# Substitutions in a nanobody against a PucR family regulator

The target is a PucR family transcriptional regulator from Actinomycetes, possibly a single domain of it.

Target sequence: MTTVLSPLLEARGGPESLLGTLEAVFASQGNQTAAARRLGVSTRAVTYRLERIRRLTGFSPDDPTQRFTLETAVLGARLLDWPAHPLR

Starting nanobody, numbered sequentially along the chain: QVQLQESGGGLVQPGGSLRLSCAASGSSISDYNMGWYRQDPGKGRELVALIFSSGAINYAGSVKGRFTISRDNAKNTVYLEMSSLKPEDTAVYYCNADKPLDPDSSYDFWGQGTQVTVSS

Folding the sequences together gives this model.
């Protein structure tokens, strides 16, 4: 499990809205409007959450190399059912 | 309402050190996530270091090992110890206090910024 996503544990309401937003944006090939429809929220909410992720983690979903890092971390988190099953 | 005032910026040579301070007033910072961000001309603000109300810390990769963030809740102040400074660290450094309300909103306060210039 990469530590890239660990800062999301500090998000109010837990990390799931931010993790889900990353997944939806990746599944939508970066299209934030499509991601918003997948999530059932406004496009503004998606934009805000992506900025929140950038501020908390230091990785921008808009930078190709940093996006790859985030994508890999999210896939790992879902395979390991993180954070419900954190590494001890 | 939180007011933030940064200090400690200046001109230093490459390899030098500076200590930035962010004094908060108006409210206790103990429930806030406190951070340092920096802004190059023509760019947005980028994360430098973040210390959460829980005590957890996150650094940008470019400063990890060189910068140390700390908070003193009794003095209502956050610090950034900067060492091994490089010309690329030249920026205006802003203190931020962030108290999330929910995933889509937060109370978010910024200081006025302090200039750090690393040049020979």
């Amino acid at each position: 499990m990469t530590t890239v996503l660990s800062p999301l544990l500090e998000a109010r309401g837990g990390p799931e809205s931010l993790l889900g937003t990353l997944e939806a944006v990746f599944a939508s090939q970066g299209n934030q409007t499509a991601a918003a429809r997948r999530l059932g929220v406004s496009t503004r909410a998606v934009t805000y959450r992506l900025e929140r992720i950038r501020r908390l983690t230091g990785f921008s979903p808009d930078d190709p190399t940093q996006r790859f890092t985030l994508e890999t971390a999210v896939l790992g988190a879902r395979l390991l059912d993180w954070p419900a099953h954190p590494l001890r | 309402q939180v007011q933030l005032q940064e200090s400690g910026g200046g001109l230093v040579q490459p390899g030098g050190s500076l200590r930035l301070s962010c004094a908060a007033s108006g409210s206790s910072i103990s429930d806030y996530n406190m951070g340092w961000y920096r802004q190059d001309p023509g760019k947005g603000r980028e994360l430098v270091a973040l210390i959460f109300s829980s005590g957890a810390i996150n650094y940008a990769g470019s400063v990890k090992g060189r910068f140390t963030i700390s908070r003193d809740n009794a003095k209502n102040t956050v610090y950034l110890e900067m060492s091994s400074l490089k010309p690329e660290d030249t920026a205006v450094y802003y203190c931020n206090a962030d108290k999330p309300l929910d995933p889509d909103s937060s109370y978010d306060f910024w200081g006025q910024g302090t200039q750090v210039t690393v040049s020979s």

Nothing here is measured in a laboratory; all structures and binding effects are computational predictions.

## 1. D108R

Q: Suppose someone swaps D108R into the nanobody's CDR3. Is that a predicted upgrade for binding?

A: No, a downgrade. The substitution reverses a negative charge, but neither the starting design nor the mutant docks reliably, so contacts cannot tell us why. The starting design remains the template, the best design so far.

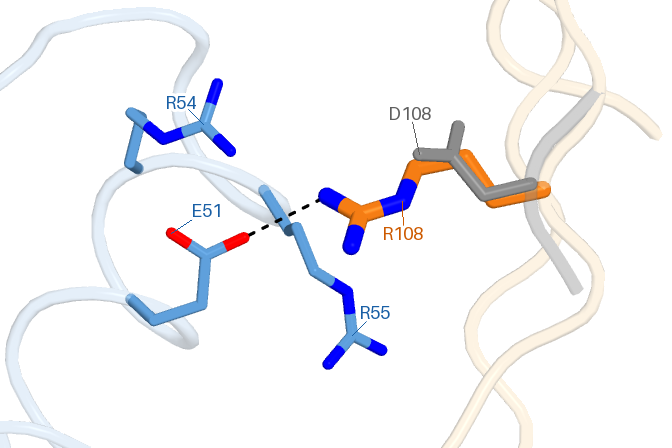
D108R near target E51, R54 and R55, with the old binder laid onto the new pose; in close-ups the old side chain is gray, the new one orange and target residues blue. Each close-up shows one of several predicted models, with close polar atoms joined by dashes; the description keeps to bonds found in a majority of the models.

## 2. P100I

Q: P100I in CDR3: keep or toss, going by predicted binding?

A: Toss; binding is expected to worsen. Isoleucine frees the backbone from proline's ring and stays hydrophobic. The binder's placement is still uncertain, so the cause is unclear.

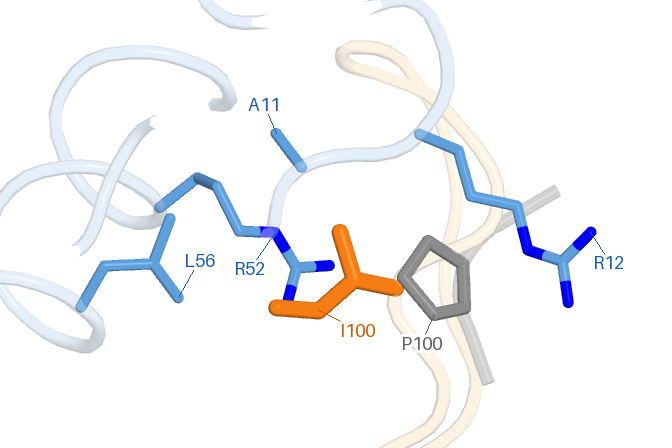
P100I with target A11, R12, R52 and L56.

## 3. S105I

Q: Up, down, or flat: how does S105I affect modelled binding?

A: Down. A small polar CDR3 residue becomes a branched, greasy one. Again there is no dependable complex to interpret, and the template stays.

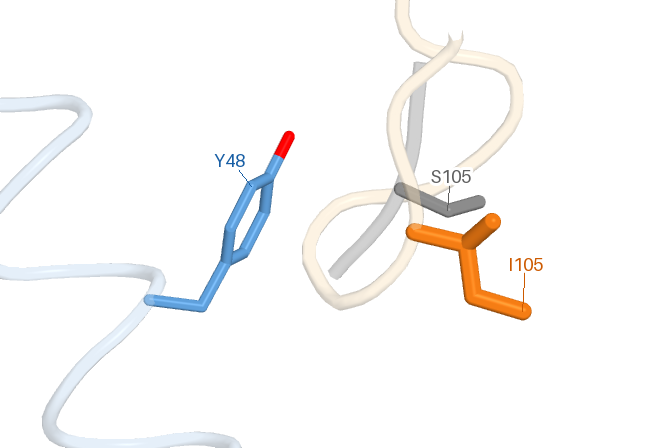
S105I with target Y48.

## 4. D108L

Q: How does D108L alter the way the binder is predicted to recognise the target?

A: Recognition improves. A credible pose emerges, with CDR3's L108 resting against target R55. Arginine carries its charge at the end of a hydrocarbon stem, which leucine can lie along. That may explain why leucine does better here than either charged residue. This mutant becomes the template.

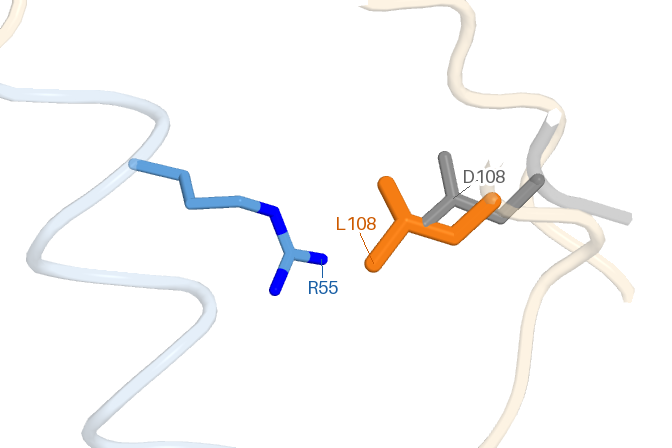
D108L with target R55.

## 5. F52L/L101Q

Q: Would swapping in F52L/L101Q upgrade predicted binding?

A: No, it is a large downgrade. In the template, F52 of CDR2 nestles against target P7, E10 and L56, while the backbone of L101 in CDR3 hydrogen-bonds to target R12. The mutant has no reliable pose. Losing the broad aromatic ring could matter, as could making position 101 polar, but the two effects cannot be separated.

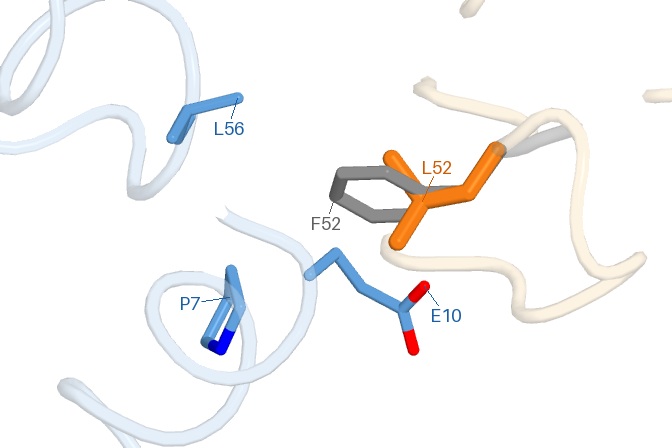
F52L with target P7, E10 and L56, the mutant laid onto the earlier design's pose.

## 6. D104G

Q: D104G: keep or toss, as far as computed binding goes?

A: Toss; predicted binding worsens. The template's D104, in CDR3, forms a salt bridge with target R49, and with glycine the docking becomes uncertain. Glycine both removes the side chain and loosens the backbone, so the lost charge need not be the cause.

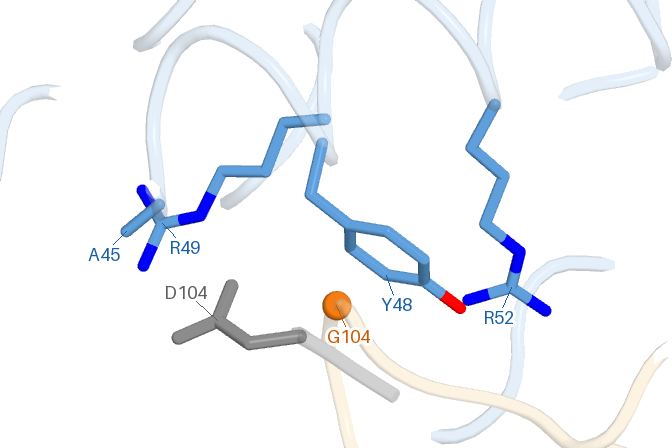
D104G with target A45, Y48, R49 and R52.

## 7. D104W/L108F

Q: Does D104W/L108F send expected binding up, down, or leave it flat?

A: Down, a long way. Bulky aromatics replace the aspartate paired with target R49 and the leucine lying on target R55, and no convincing pose survives. Either ring might fit poorly, but neither is tested alone.

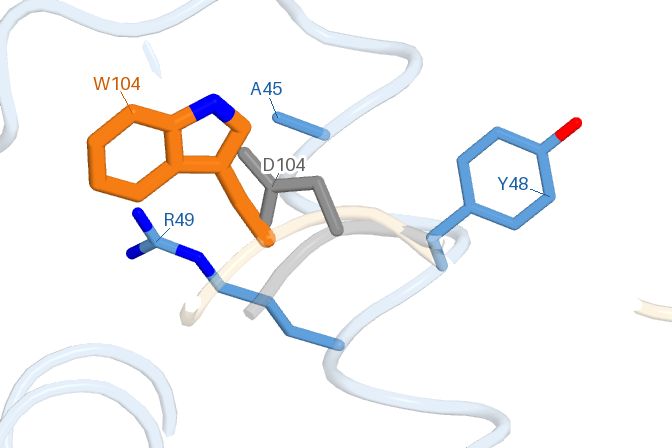
D104W with target A45, Y48 and R49.

## 8. P100E

Q: What does P100E do to modelled recognition of the target?

A: Recognition improves greatly. Proline simply leans on target R52. Glutamate keeps that contact and adds a salt bridge to it, while also lying against target R12 and hydrogen-bonding to its backbone. A carboxylate seems well suited to this spot between arginines, offering interactions that proline and isoleucine cannot. The template now carries P100E and D108L.

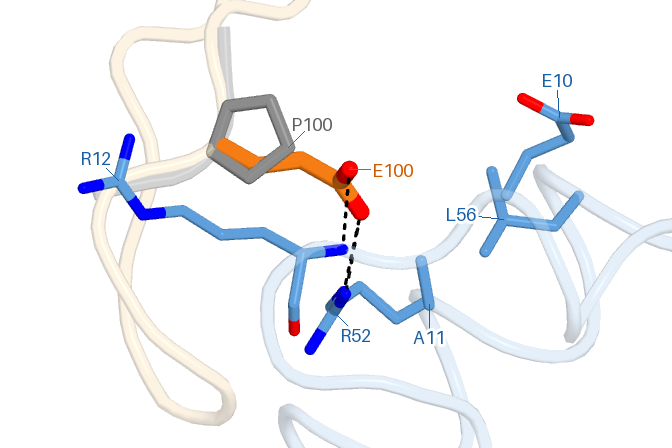
P100E with target E10, A11, R12, R52 and L56.

## 9. L101N

Q: Suppose we try L101N. Do the predictions call it an upgrade?

A: No, a downgrade. The backbone hydrogen bond from binder position 101 to target R12 disappears, and asparagine only grazes that residue. Binder P103 also leaves target S17, although the backbone of binder S105 gains a bond to target Y48. Since asparagine has the same backbone groups, leucine's side chain probably helps position the loop.

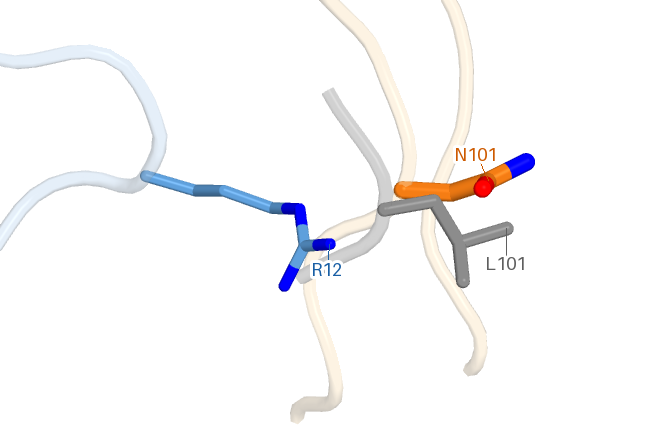
L101N with target R12.

## 10. L101W

Q: Keep or toss L101W, judging by predicted binding?

A: Toss; it worsens sharply. Tryptophan settles against target Y48 and R52, giving up the backbone bond to target R12. Binder P103 moves onto Y48, losing its contact with target S17 and its backbone bond to R52, and binder D104 loses its salt bridge to target R49. The big ring appears to make its own contacts at the expense of its neighbours'.

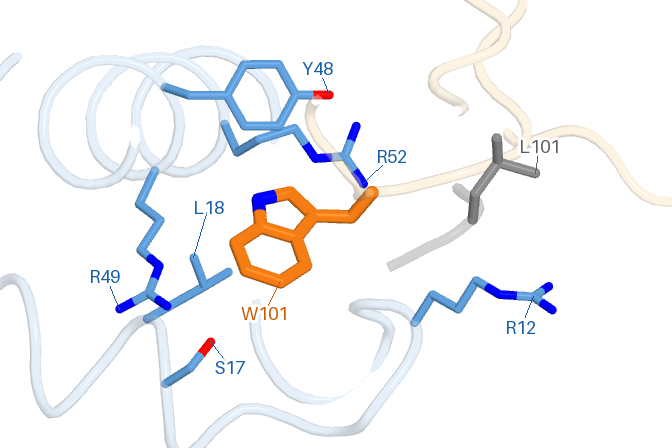
L101W with target R12, S17, L18, Y48, R49 and R52, the old binder laid onto the new pose.

## 11. L101F/S105G

Q: Up, down, or flat for computed binding with L101F/S105G?

A: Far down. The backbone at binder position 101 switches its hydrogen bond from target R12 to target Y48, while position 105 only brushes Y48 as either serine or glycine. Binder P103 and D104 lose the same contacts as with L101W. That resemblance points toward the aromatic ring, though glycine may contribute.

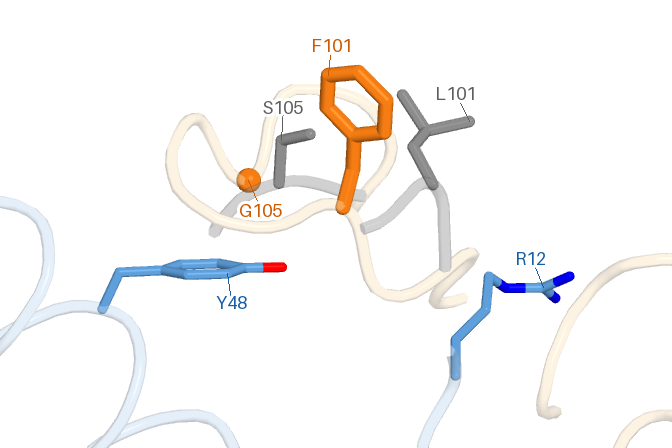
L101F/S105G with target R12 and Y48.

## 12. D104T

Q: How does D104T change predicted recognition?

A: Recognition is about unchanged. Threonine trades the salt bridge with target R49 for simple packing against it, and binder P103 slips off target S17. The charge at 104 thus looks dispensable in this template. Threonine may supply contact or backbone restraint that glycine lacked in the earlier one. With no clear gain, D104 stays.

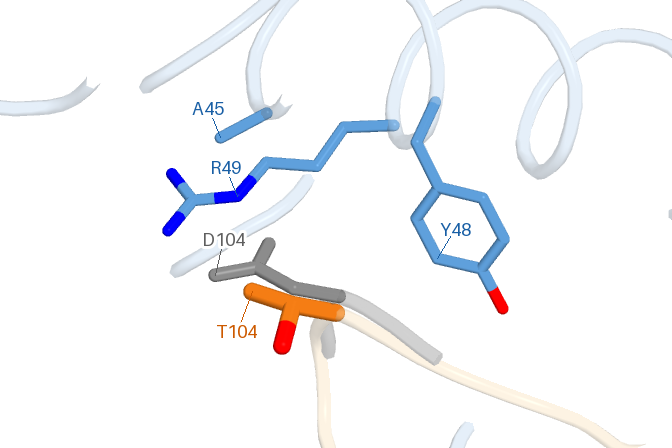
D104T with target A45, Y48 and R49.

## 13. S54Y

Q: If someone swaps in S54Y, is binding expected to get an upgrade?

A: No, a severe downgrade. S54 in CDR2 hydrogen-bonds to target E10, and the mutant cannot be placed with confidence. Tyrosine also has a hydroxyl, but holds it much farther from the backbone, so it probably cannot make the same close approach.

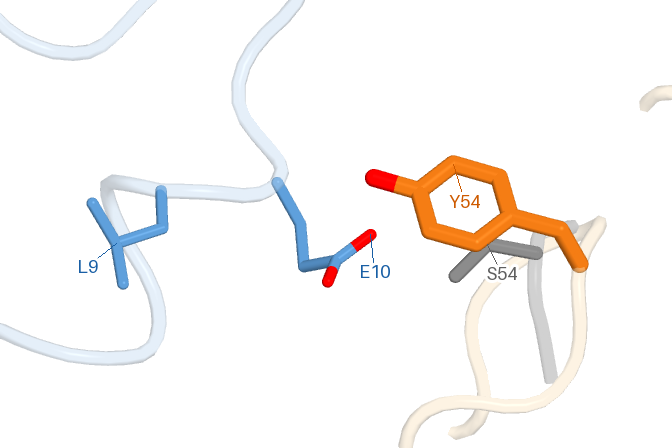
S54Y with target L9 and E10, the mutant laid onto the earlier design's pose.

## 14. A56Y/P103E

Q: A56Y/P103E: keep or toss, on modelled binding?

A: Keep; predicted binding improves. In CDR2, alanine touches only target E10, whereas tyrosine spreads across S6, P7 and E10. In CDR3, E103 retains proline's backbone bond to target R52, turns packing against target S17 into a hydrogen bond, and adds a salt bridge with target R49. Both changes are plausible contributors, and both enter the template.

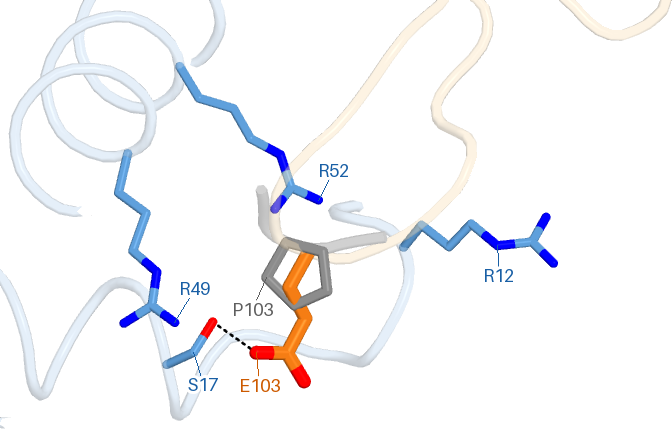
P103E with target R12, S17, R49 and R52.

## 15. L50K/F52V

Q: With L50K/F52V, is predicted binding up, down, or flat?

A: Steeply down. In the template, both CDR2 residues press on target L56, and F52 also covers target P7 and E10. The mutant loses any trustworthy pose. Putting a charge beside leucine and shrinking the aromatic ring could each spoil this hydrophobic patch; we cannot apportion the blame.

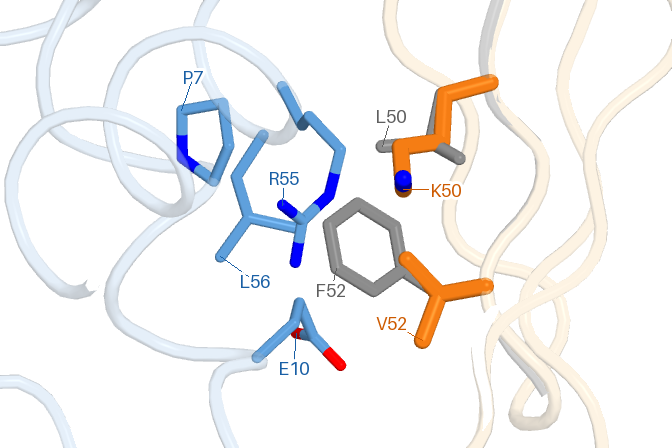
L50K/F52V with target P7, E10, R55 and L56, the mutant laid onto the earlier design's pose.

## 16. E100D

Q: How does E100D alter recognition in the computed complex?

A: Predicted recognition improves. Aspartate keeps the contacts with target R12 and the salt bridge with target R52, and adds packing on target L56 and a bond from its own backbone to R52.

The surrounding contacts shift too. R12 gains a salt bridge with D31 of CDR1 and bonds to the backbones of binder D31 and K99, while losing its bond to binder L101. Binder E103 releases target S17 and R49. The shorter acid may draw the loop closer, letting CDR1 join in. D100 enters the template.

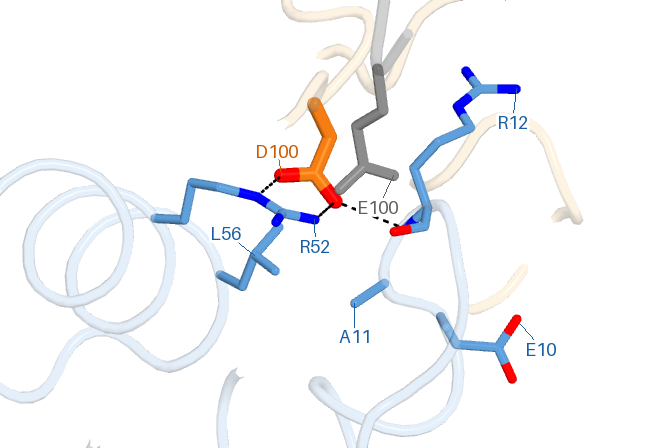
E100D with target E10, A11, R12, R52 and L56.

## 17. D100R

Q: Suppose D100R goes in. Is that an upgrade in the predictions?

A: No, a major downgrade. Arginine still touches target R12 and bonds to its backbone, but puts a positive charge beside target R52 where there was a salt bridge. Binder D31 and K99 lose their bonds to R12. Binder E103 regains target S17, and both E103 and D104 pair with target R49, without making up the loss. Charge repulsion is a likely cause, consistent with both acids doing well here.

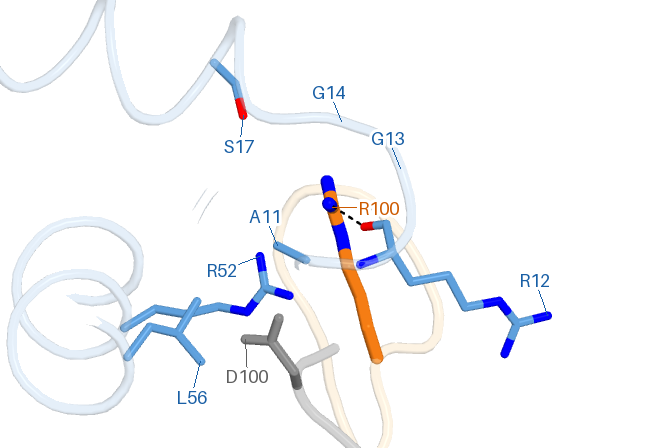
D100R with target A11, R12, G13, G14, S17, R52 and L56.

## 18. Y56S

Q: Y56S: keep or toss, for expected binding?

A: Toss; it worsens. Serine hydrogen-bonds to target E10 but gives up the ring's packing on P7 and E10. Farther away, binder D31 and K99 let go of target R12, while binder E103 and D104 bridge to target R49 and E103's backbone bonds to target R52. This substitution alone suggests that tyrosine's broad surface is worth more than a small polar contact.

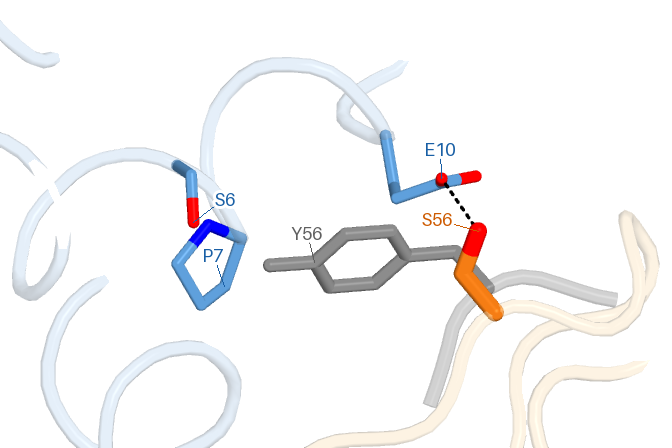
Y56S with target S6, P7 and E10.

## 19. Y56F/D98N

Q: Up, down, or flat: where does Y56F/D98N take modelled binding?

A: Down, by a wide margin. Phenylalanine still covers target P7 and E10 and also reaches S6. In CDR3, however, neutral N98 hardly meets target R55, where D98 made a salt bridge. Framework Y37 also loses its packing on R55, and target R12 loses its salt bridge with binder D31 and its packing with D100. The lost charge is the likelier culprit, but the missing tyrosine hydroxyl cannot be excluded.

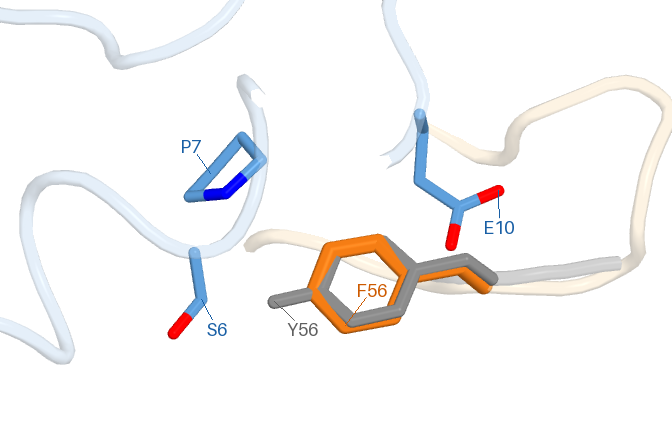
Y56F with target S6, P7 and E10.

## The resulting design

The best design is mutant 16, which carries A56Y/P100D/P103E/D108L. It has a confidently modelled interface and is predicted to bind far better than the start.

Final sequence: QVQLQESGGGLVQPGGSLRLSCAASGSSISDYNMGWYRQDPGKGRELVALIFSSGYINYAGSVKGRFTISRDNAKNTVYLEMSSLKPEDTAVYYCNADKDLDEDSSYLFWGQGTQVTVSS

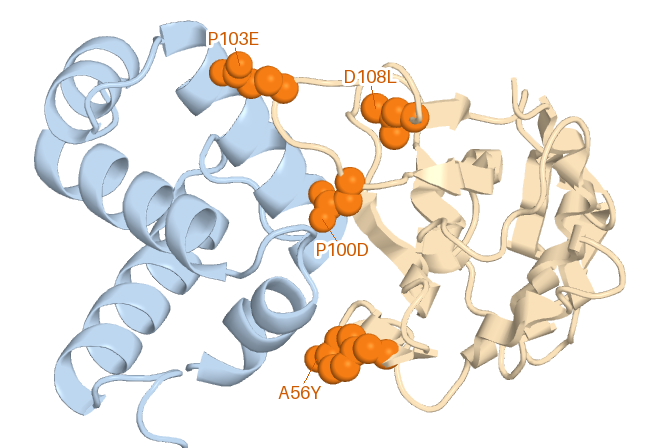
The final complex, with the target pale blue, the binder pale orange and side chains that differ from the start as orange spheres.

## What this target wants from a binder

The predictions favor acids facing the target's arginines. The clearest case is binder position 100, where aspartate does best, pairing with R52 and contacting R12 and L56. Binder D31 pairs with target R12, D98 with R55, and D102 with R49 and R52, though none of these is tested alone. E103 arrives with another substitution and ends up against target A45, so the value of its charge is uncertain.

They also favor hydrophobic cover, with binder L50 and F52 on target L56, F52 and Y56 over target P7 and E10, and L108 along target R55. The small hydroxyl of binder S54 suits target E10. Leucine is preferred at binder position 101, whose backbone joins those of 104 and 105 in bonding to target Y48. Position 104 tolerates threonine where tested.

The predictions argue against arginine at binder position 100 or 108, tyrosine at 54, serine at 56, asparagine or tryptophan at 101, and glycine at 104. Shrinking F52 or neutralising D98 also looks risky, on the weaker evidence of paired substitutions.